# Designing a minibinder against a saposin B-type domain

The surface this binder covers is mostly helical and oily: a stretch of leucine, valine and phenylalanine side chains, bordered by lysines and a proline-containing loop. It belongs to a saposin B-type domain-containing protein from Ovalentaria. All structures and outcomes here are computed rather than measured, so even plausible binding effects remain predictions.

Target sequence: FNPVCTLCMLFIKKLEALLPQNMTEDTIIKVMDEVCHLLPKSYKDQCDDFVEKYGAQIVEFLMSSAAPYTICSLLHLCLFEEKPAEGWSHVSYKQIWSFV

Starting binder, 92 residues: MAKKKKLSSGDSEELVEFFKEKGELFREMVDFFRENNIDYGLSDEEIEAVFEAFEMLAETAKEGPIPIPYIFIAAAAMVIFKDEYEEAKKKQ

This is the structural model for those sequences.
Amino acid sequence: FNPVCTLCMLFIKKLEALLPQNMTEDTIIKVMDEVCHLLPKSYKDQCDDFVEKYGAQIVEFLMSSAAPYTICSLLHLCLFEEKPAEGWSHVSYKQIWSFV
Amino acid sequence: MAKKKKLSSGDSEELVEFFKEKGELFREMVDFFRENNIDYGLSDEEIEAVFEAFEMLAETAKEGPIPIPYIFIAAAAMVIFKDEYEEAKKKQ
Repeated sequence: FNPVCTLCMLFIKKLEALLPQNMTEDTIIKVMDEVCHLLPKSYKDQCDDFVEKYGAQIVEFLMSSAAPYTICSLLHLCLFEEKPAEGWSHVSYKQIWSFV
Repeated sequence: MAKKKKLSSGDSEELVEFFKEKGELFREMVDFFRENNIDYGLSDEEIEAVFEAFEMLAETAKEGPIPIPYIFIAAAAMVIFKDEYEEAKKKQ
């Protein structure tokens, strides 16, 4: 069980539902910068660096309709815990990456 | 306490309060959506997972630094849900 992974997947699902409304790279990056203003002040610079480093990759995956789990694994928020094997044996981290 | 806080007390306390405050805000938003029969797109299981995520992050922050992507995603989720909450309140 990984509640942070679930939180990320919910965020990505919600963000992808907004994409048909003409979201662009600039719009997504502006949202991420707004997020950085919500963080405690001591983390704002780290947040800005994170957005500069990963923002374009997040946009690319969103625009390609990557599964939320794929995007969240890119961010290291969903670890492939080698699966809870029962339902995940055919959907491995490596297979997900092949769709990028 | 023999352990002498290994955490940087300023950073840890600030982040713990952040996660607790956002968890409480999420609870208020869920209560509002439910009272007004607003479909906000989350199942009961997903709602509980959000509560558990904020609780876990707050507890983890007490023990040491949290990687920035974890902090980012917590704040990002709140931005999106808060926008829906405020839009729904306008329609009231």

The binder's first helix meets the target loop around Pro40, its second lies along target Pro3 to Leu10, and its third covers target Phe11, Val35 and Phe50. Each mutant is built on and compared with the baseline, the best design so far.

## E14K+E84D

What does E14K+E84D do to recognition of the target? Predicted recognition is essentially unchanged. The binder's new Lys14 still rests on target Pro40 but loses glutamate's hydrogen bond to target Ser42. Binder Asp84, shorter but still acidic, keeps the salt bridge to target Lys14.

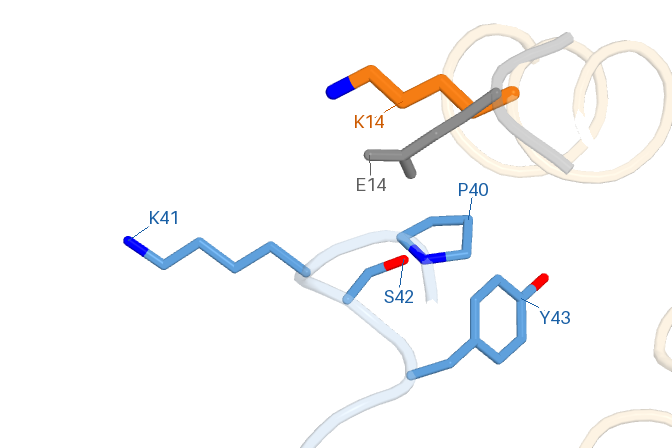
E14K near target Pro40 and Ser42, with the old side chain gray, the new one orange and target residues blue. In every panel, a dashed line is a polar contact in that particular model; a bond that most other predictions lack is treated as absent in the text.

## D11R+E14W+E84Y

Is D11R+E14W+E84Y worse at binding the target than the baseline? No, it is predicted to be equivalent. Binder Arg11 only grazes the target, and Tyr84 gives up the salt bridge. Binder Trp14 spreads across target Leu39, Pro40 and Tyr43, so added packing may offset the lost polar contacts.

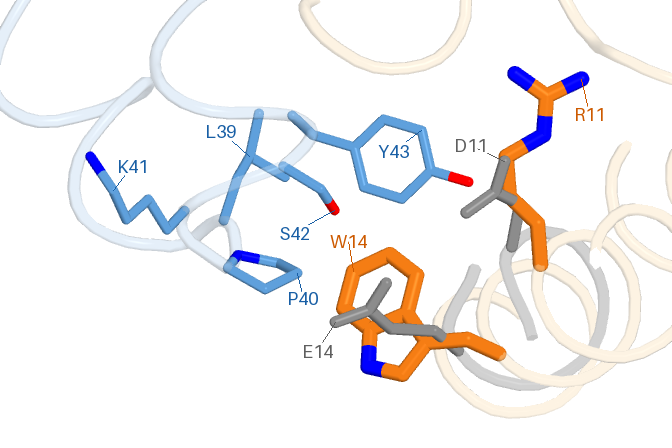
E14W and D11R beside target Leu39, Pro40, Ser42 and Tyr43.

## F18Q+E52Q+L57N

Does F18Q+E52Q+L57N bind less well than the baseline? Yes, predicted binding is far worse. Binder Phe18 covers target Leu39 and Pro40 in the baseline, while Glu52 and Leu57 touch target Pro3 and Val4. The mutant has no reliable placement, so contacts cannot explain the result, though losing two hydrophobic side chains together may be costly.

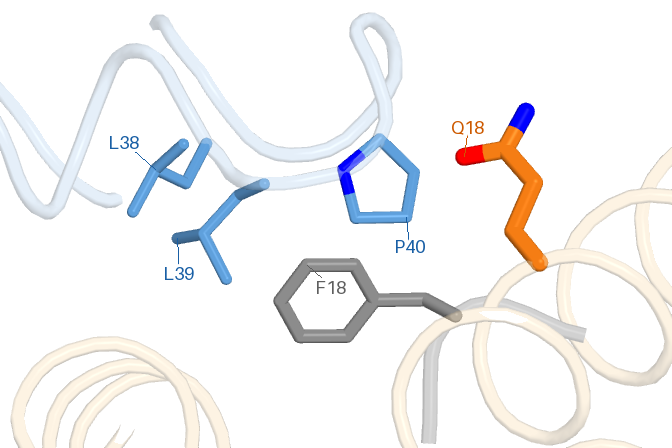
F18Q with target Leu38, Leu39 and Pro40.

## F18R+A49E

How, briefly, does F18R+A49E change binding? It erodes predicted binding. Binder Arg18 keeps target Pro40 but lets go of Leu39, and binder Ala75 also loses that leucine. Binder Glu49 adds a hydrogen bond to target Thr6, which apparently cannot make up for the thinner packing.

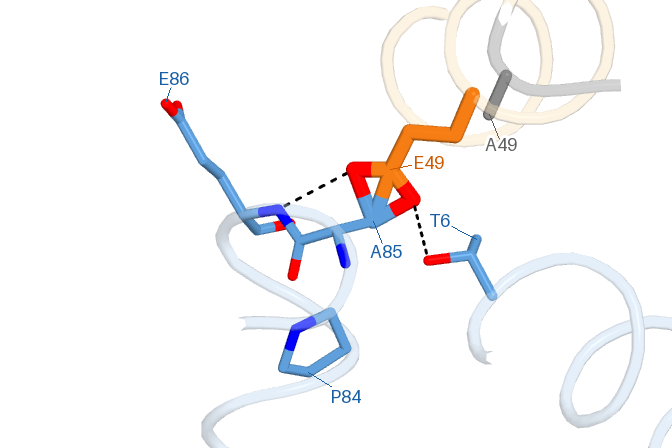
A49E near target Thr6 and Glu86.

## E14D+F18M+A53R+L57I

What effect does E14D+F18M+A53R+L57I have on recognition? Recognition suffers in the model. Binder Asp14 loses the hydrogen bond to target Ser42, and Met18 shifts from target Pro40 toward Leu38. In the second helix, Arg53 trades target Pro3 and Leu7 for Val4 and Tyr93, while Ile57 loses target Val4. No single substitution can be blamed.

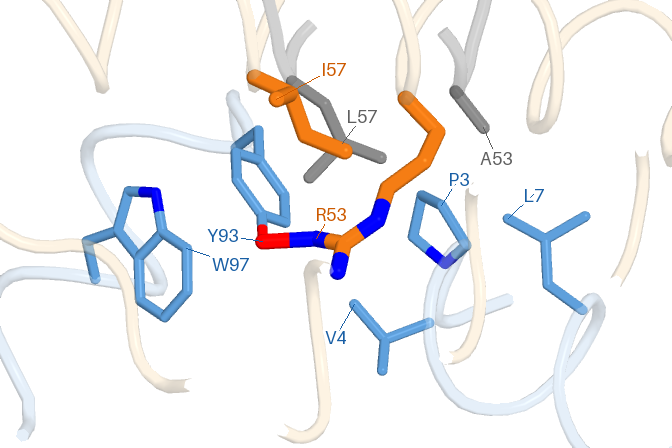
A53R and L57I with target Pro3, Val4, Leu7 and Tyr93.

## Y70A+A76G

Is Y70A+A76G a weaker binder of this target than the baseline? No, it is predicted to be better, and it becomes the baseline. Both third-helix side chains shrink, loosening binder position 70 from target Val4 and Leu77, and position 76 from target Phe11 and Val35. Yet binder Phe54 now reaches target Leu7, and Ala77 reaches target Phe11. Removing bulk may let the neighbours settle closer.

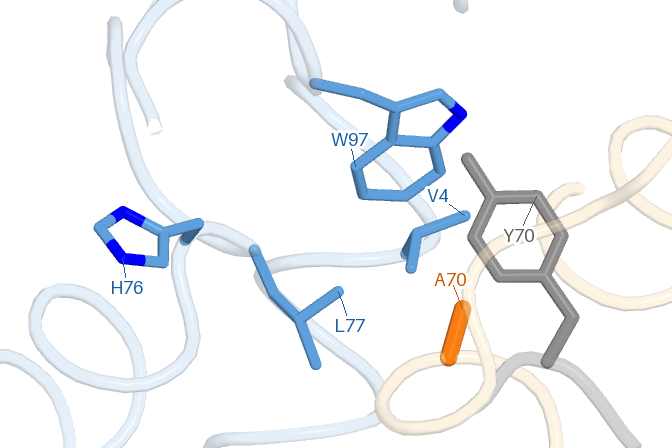
Y70A beside target Val4 and Leu77.

## A53D+M56D

Does A53D+M56D bind worse than the baseline? Yes, its predicted binding is worse. Binder Asp53 hydrogen-bonds to the backbone of target Leu7 but loses Val4, and Asp56 largely withdraws from target Pro3. Binder Ala77 loses its packing too. Two carboxylates probably suit this nonpolar patch poorly, since burying them means shedding water.

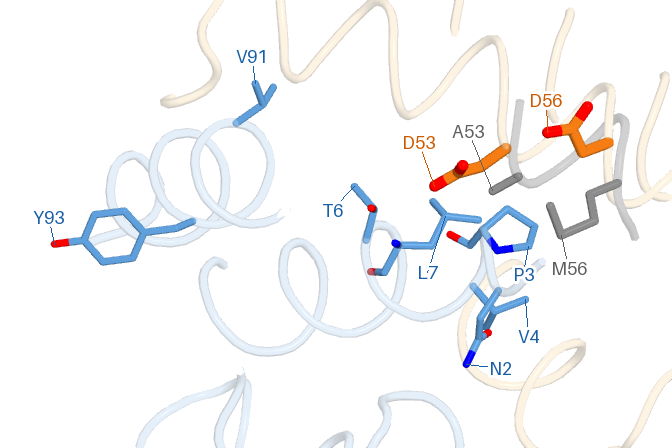
A53D and M56D facing target Pro3, Val4 and Leu7.

## M56A+I68E+I73Y+F81R

What happens to binding with M56A+I68E+I73Y+F81R? Predicted binding falls sharply, and the binder shifts position. Its Ala56 retains target Pro3, but Glu68 leaves target Gln46, Cys47 and Phe50 for Tyr43, and Arg81 only brushes target Lys14. Binder Tyr73 keeps target Phe11 and finds Phe50, but loses Leu7, Cys8, Leu75 and Leu77. Added charge and bulk plausibly disrupt the central fit.

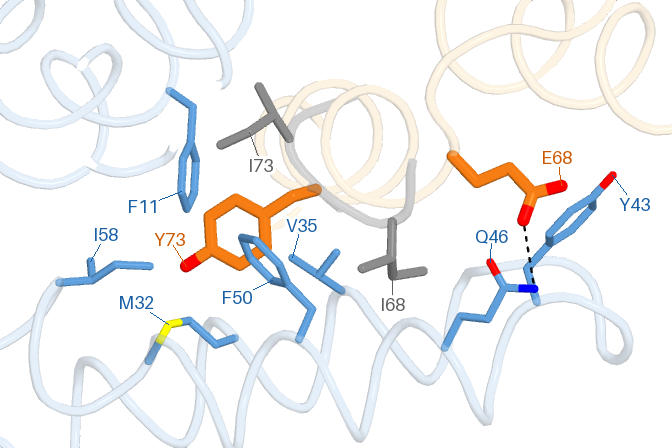
I73Y and I68E with target Phe11, Tyr43, Gln46 and Phe50.

## F18Y+Y40F+L42F+A53G

How does F18Y+Y40F+L42F+A53G affect recognition? Computed recognition suffers. Binder Tyr18 preserves phenylalanine's contacts, and Phe40 gains a backbone hydrogen bond to target Lys14. However, binder Phe42 moves from target Leu10 to Lys14, and Gly53 gives up most of alanine's packing on target Pro3, Val4 and Leu7. Either loss could matter.

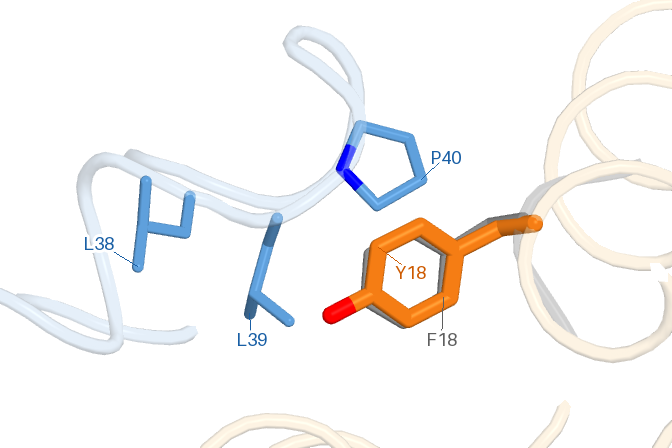
F18Y against target Leu38, Leu39 and Pro40.

## A2N+I80V

Is A2N+I80V worse at binding the target than the baseline? No, the two are predicted to be equivalent. Binder position 2 makes no lasting contact either way. Binder Val80 loses target Leu15 but retains Phe11 and Lys14, suggesting that a smaller branched side chain suffices here.

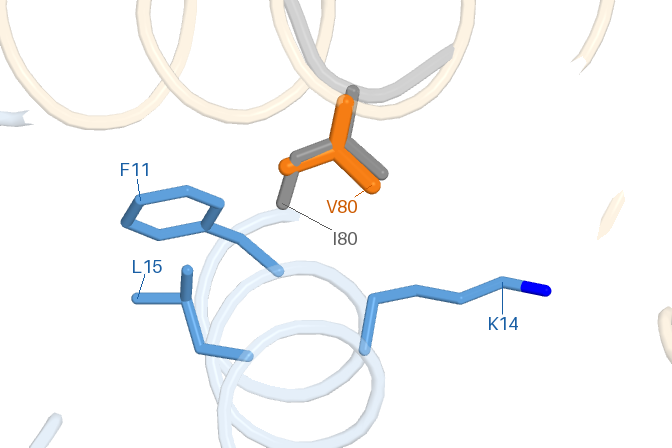
I80V beside target Phe11, Lys14 and Leu15.

## F18Q+A75I

Does F18Q+A75I bind less well than the baseline? No, predicted binding is comparable. Binder Gln18 exchanges the ring's packing for a hydrogen bond to the backbone of target Leu38. Binder Ile75 covers target Val35, Leu38 and Leu39, a patch alanine hardly reaches, and may compensate. Position 18 therefore need not always be aromatic.

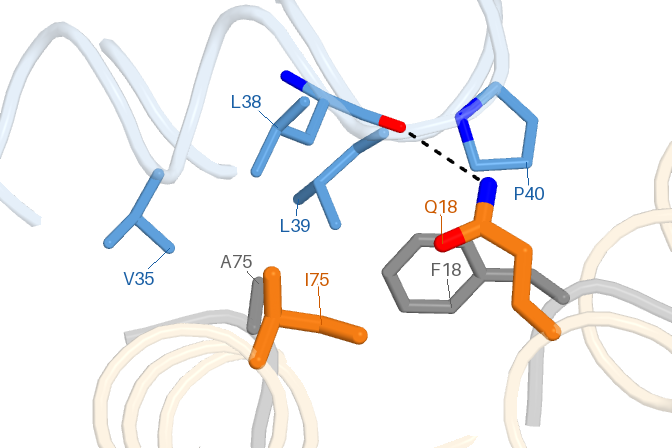
A75I and F18Q around target Val35, Leu38, Leu39 and Pro40.

## M1L+K5V+T60Q+D83K

How does M1L+K5V+T60Q+D83K change binding? It boosts predicted binding, and this mutant becomes the baseline. None of the four original residues holds a steady contact, and binder Leu1 still makes none. Binder Val5 now meets target His76, Gln60 lies against target Trp97, and Lys83 forms a salt bridge with target Glu34. A broader interface may explain the gain, which belongs to the set.

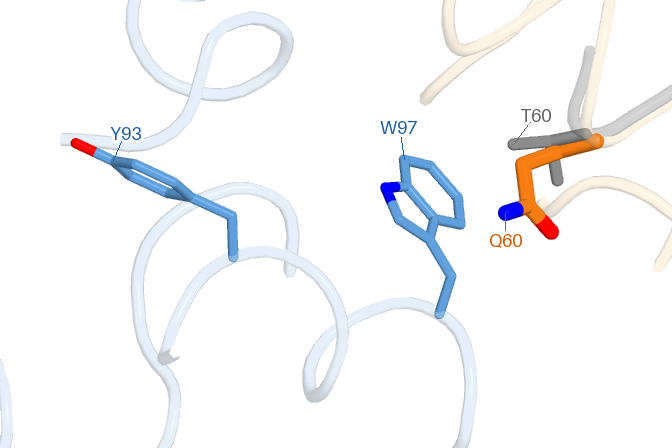
T60Q near target Tyr93 and Trp97.

## D11T+E46D+E52L+F81R

What does D11T+E46D+E52L+F81R do to recognition? Predicted recognition suffers. Binder Thr11 keeps a backbone hydrogen bond to target Tyr43 but loses the one to Ser42. Binder Asp46 stays on target Leu10, and Leu52 adds target Phe1 to its Pro3 contact. Binder Arg81 puts positive charge beside target Lys14, where repulsion is a likely cost.

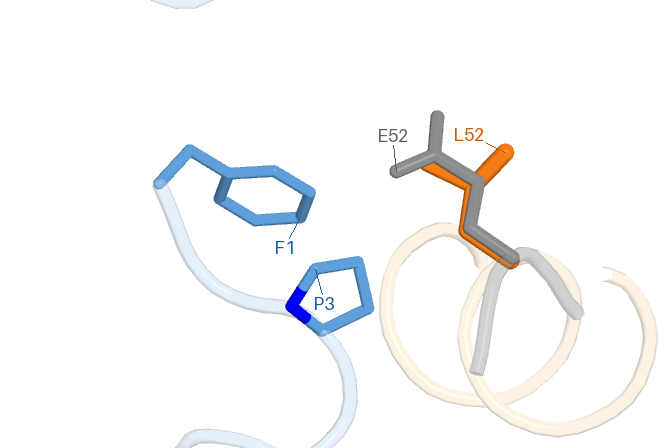
E52L with target Phe1 and Pro3.

## K22L+Q60E+E84K

Is K22L+Q60E+E84K worse at binding the target than the baseline? Yes, it is predicted to be worse. Binder Leu22 loses lysine's contact with target Leu38, and Glu60 slips away from target Trp97. Reversing the charge at binder position 84 ends the salt bridge to target Lys14. That bridge is also missing in the equivalent mutant containing E84Y, so its loss may not be the whole explanation.

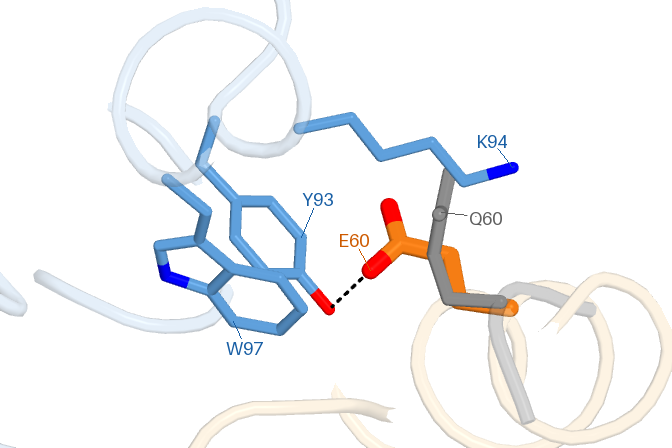
Q60E near target Tyr93, Lys94 and Trp97.

## E14S+E46Q+A77E+V79I

Does E14S+E46Q+A77E+V79I bind worse than the baseline? Yes, worse in the model. Binder Gln46 and Ile79 keep their predecessors' contacts, but Ser14 loses its hold on target Pro40 and Ser42. Binder Glu77 hydrogen-bonds to the backbone of target Phe11, yet places charge against target Leu7, which binder Phe54 no longer touches. That charge may disturb the hydrophobic centre.

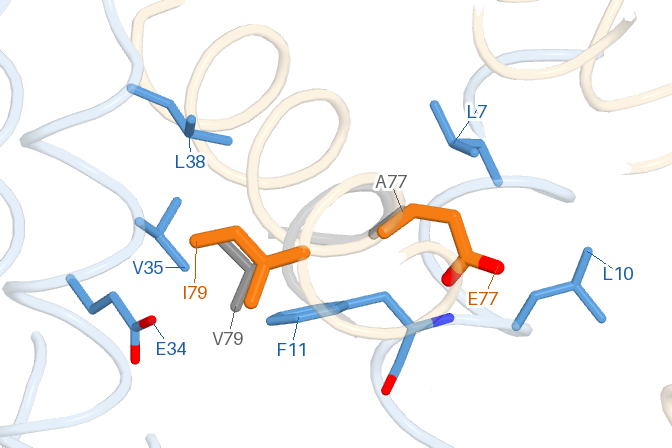
V79I and A77E with target Leu7, Phe11, Val35 and Leu38.

## P67Q+I68N

How does P67Q+I68N alter binding? It weakens predicted binding. Binder Pro67 rests on target Trp97 in the baseline, and Ile68 on target Gln46 and Phe50; neither amide replacement holds a contact. Binder Val5, Ser8 and Ser9 lose contacts as well. The start of the third helix seems to need nonpolar side chains.

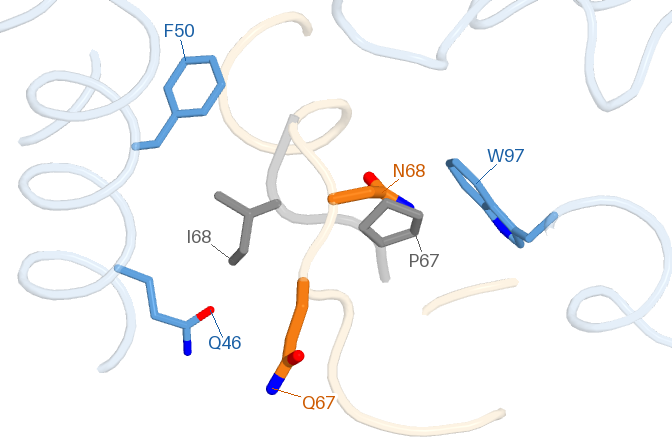
I68N and P67Q with target Gln46, Phe50 and Trp97.

## E46I+E52Q+I73V

What effect does E46I+E52Q+I73V have on recognition? Predicted recognition improves, making this the baseline. Binder Ile46 only skims target Leu10, which binder Phe81 now reaches, and Gln52 stays on target Pro3. Binder Val73 releases target Leu75 but keeps Leu7, Cys8, Phe11 and Leu77. These modest shifts do not clearly explain the gain, though removing two charges near oily surface may help.

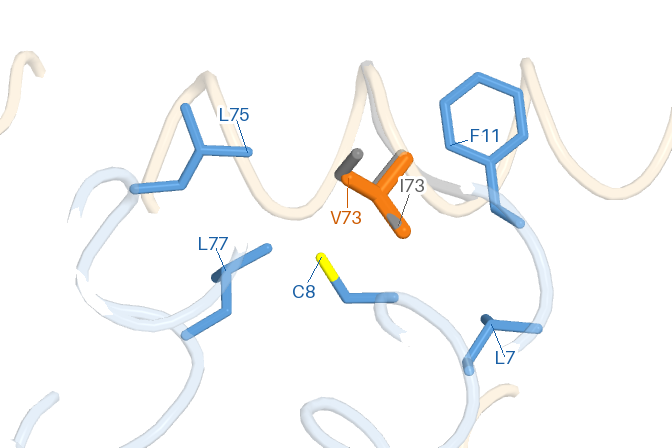
I73V among target Leu7, Cys8, Phe11, Leu75 and Leu77.

## E14Q+L57H+P69A+E84H

Is E14Q+L57H+P69A+E84H a weaker binder of the target than the baseline? Yes, it is predicted to be far worse. Binder Gln14 loses the hydrogen bonds to target Ser42, and His84 abandons target Lys14. Binder His57 stays on target Val4 and hydrogen-bonds to Tyr93, while Ala69 swaps target Leu75 for Leu77. Similar losses at binder positions 14 and 84 are tolerated in earlier mutants, so the other substitutions, or the combination, may be responsible.

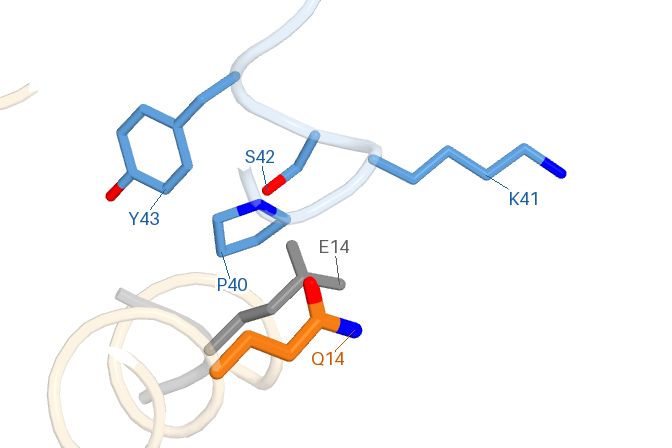
E14Q beside target Pro40, Ser42 and Tyr43.

## The resulting design

The best design overall carries M1L+K5V+E46I+E52Q+T60Q+Y70A+I73V+A76G+D83K. Its predicted binding is far better than the starting binder's, and its interface is modelled with confidence, although Gln60 no longer holds a steady contact.

Final binder: LAKKVKLSSGDSEELVEFFKEKGELFREMVDFFRENNIDYGLSDEIIEAVFQAFEMLAEQAKEGPIPIPAIFVAAGAMVIFKKEYEEAKKKQ

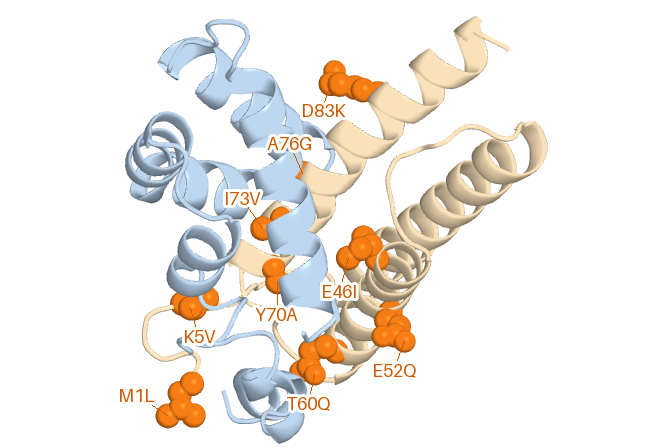
The final complex, with the target pale blue, the binder pale orange and side chains that differ from the start as orange spheres.

## What this target wants from a binder

The predictions favor a closely fitted hydrophobic centre, though every inference rests on grouped substitutions. Binder Ile68, Pro69, Phe72, Val73 and Ile80 cover the surface around target Phe11 and Phe50, with small residues favored at binder positions 70 and 76. Binder Ala53, Leu57 and Ala77 suit the oily patch at target Val4 and Leu7; every mutant replacing one of them fares worse. Target Leu39 appears to want nonpolar cover, from binder Phe18 or a larger residue at position 75.

At the rim, the predictions favor complementary charges, with binder Lys83 facing target Glu34 and Glu84 facing target Lys14. Binder Glu14 hydrogen-bonds to target Ser42, though both it and Glu84 can sometimes be replaced without a predicted cost.

The changes to avoid are charge at binder positions 53 and 77, polar residues at 68, extra bulk at 73, and arginine at 81 beside target Lys14. In these models, a new hydrogen bond seldom repays lost hydrophobic packing.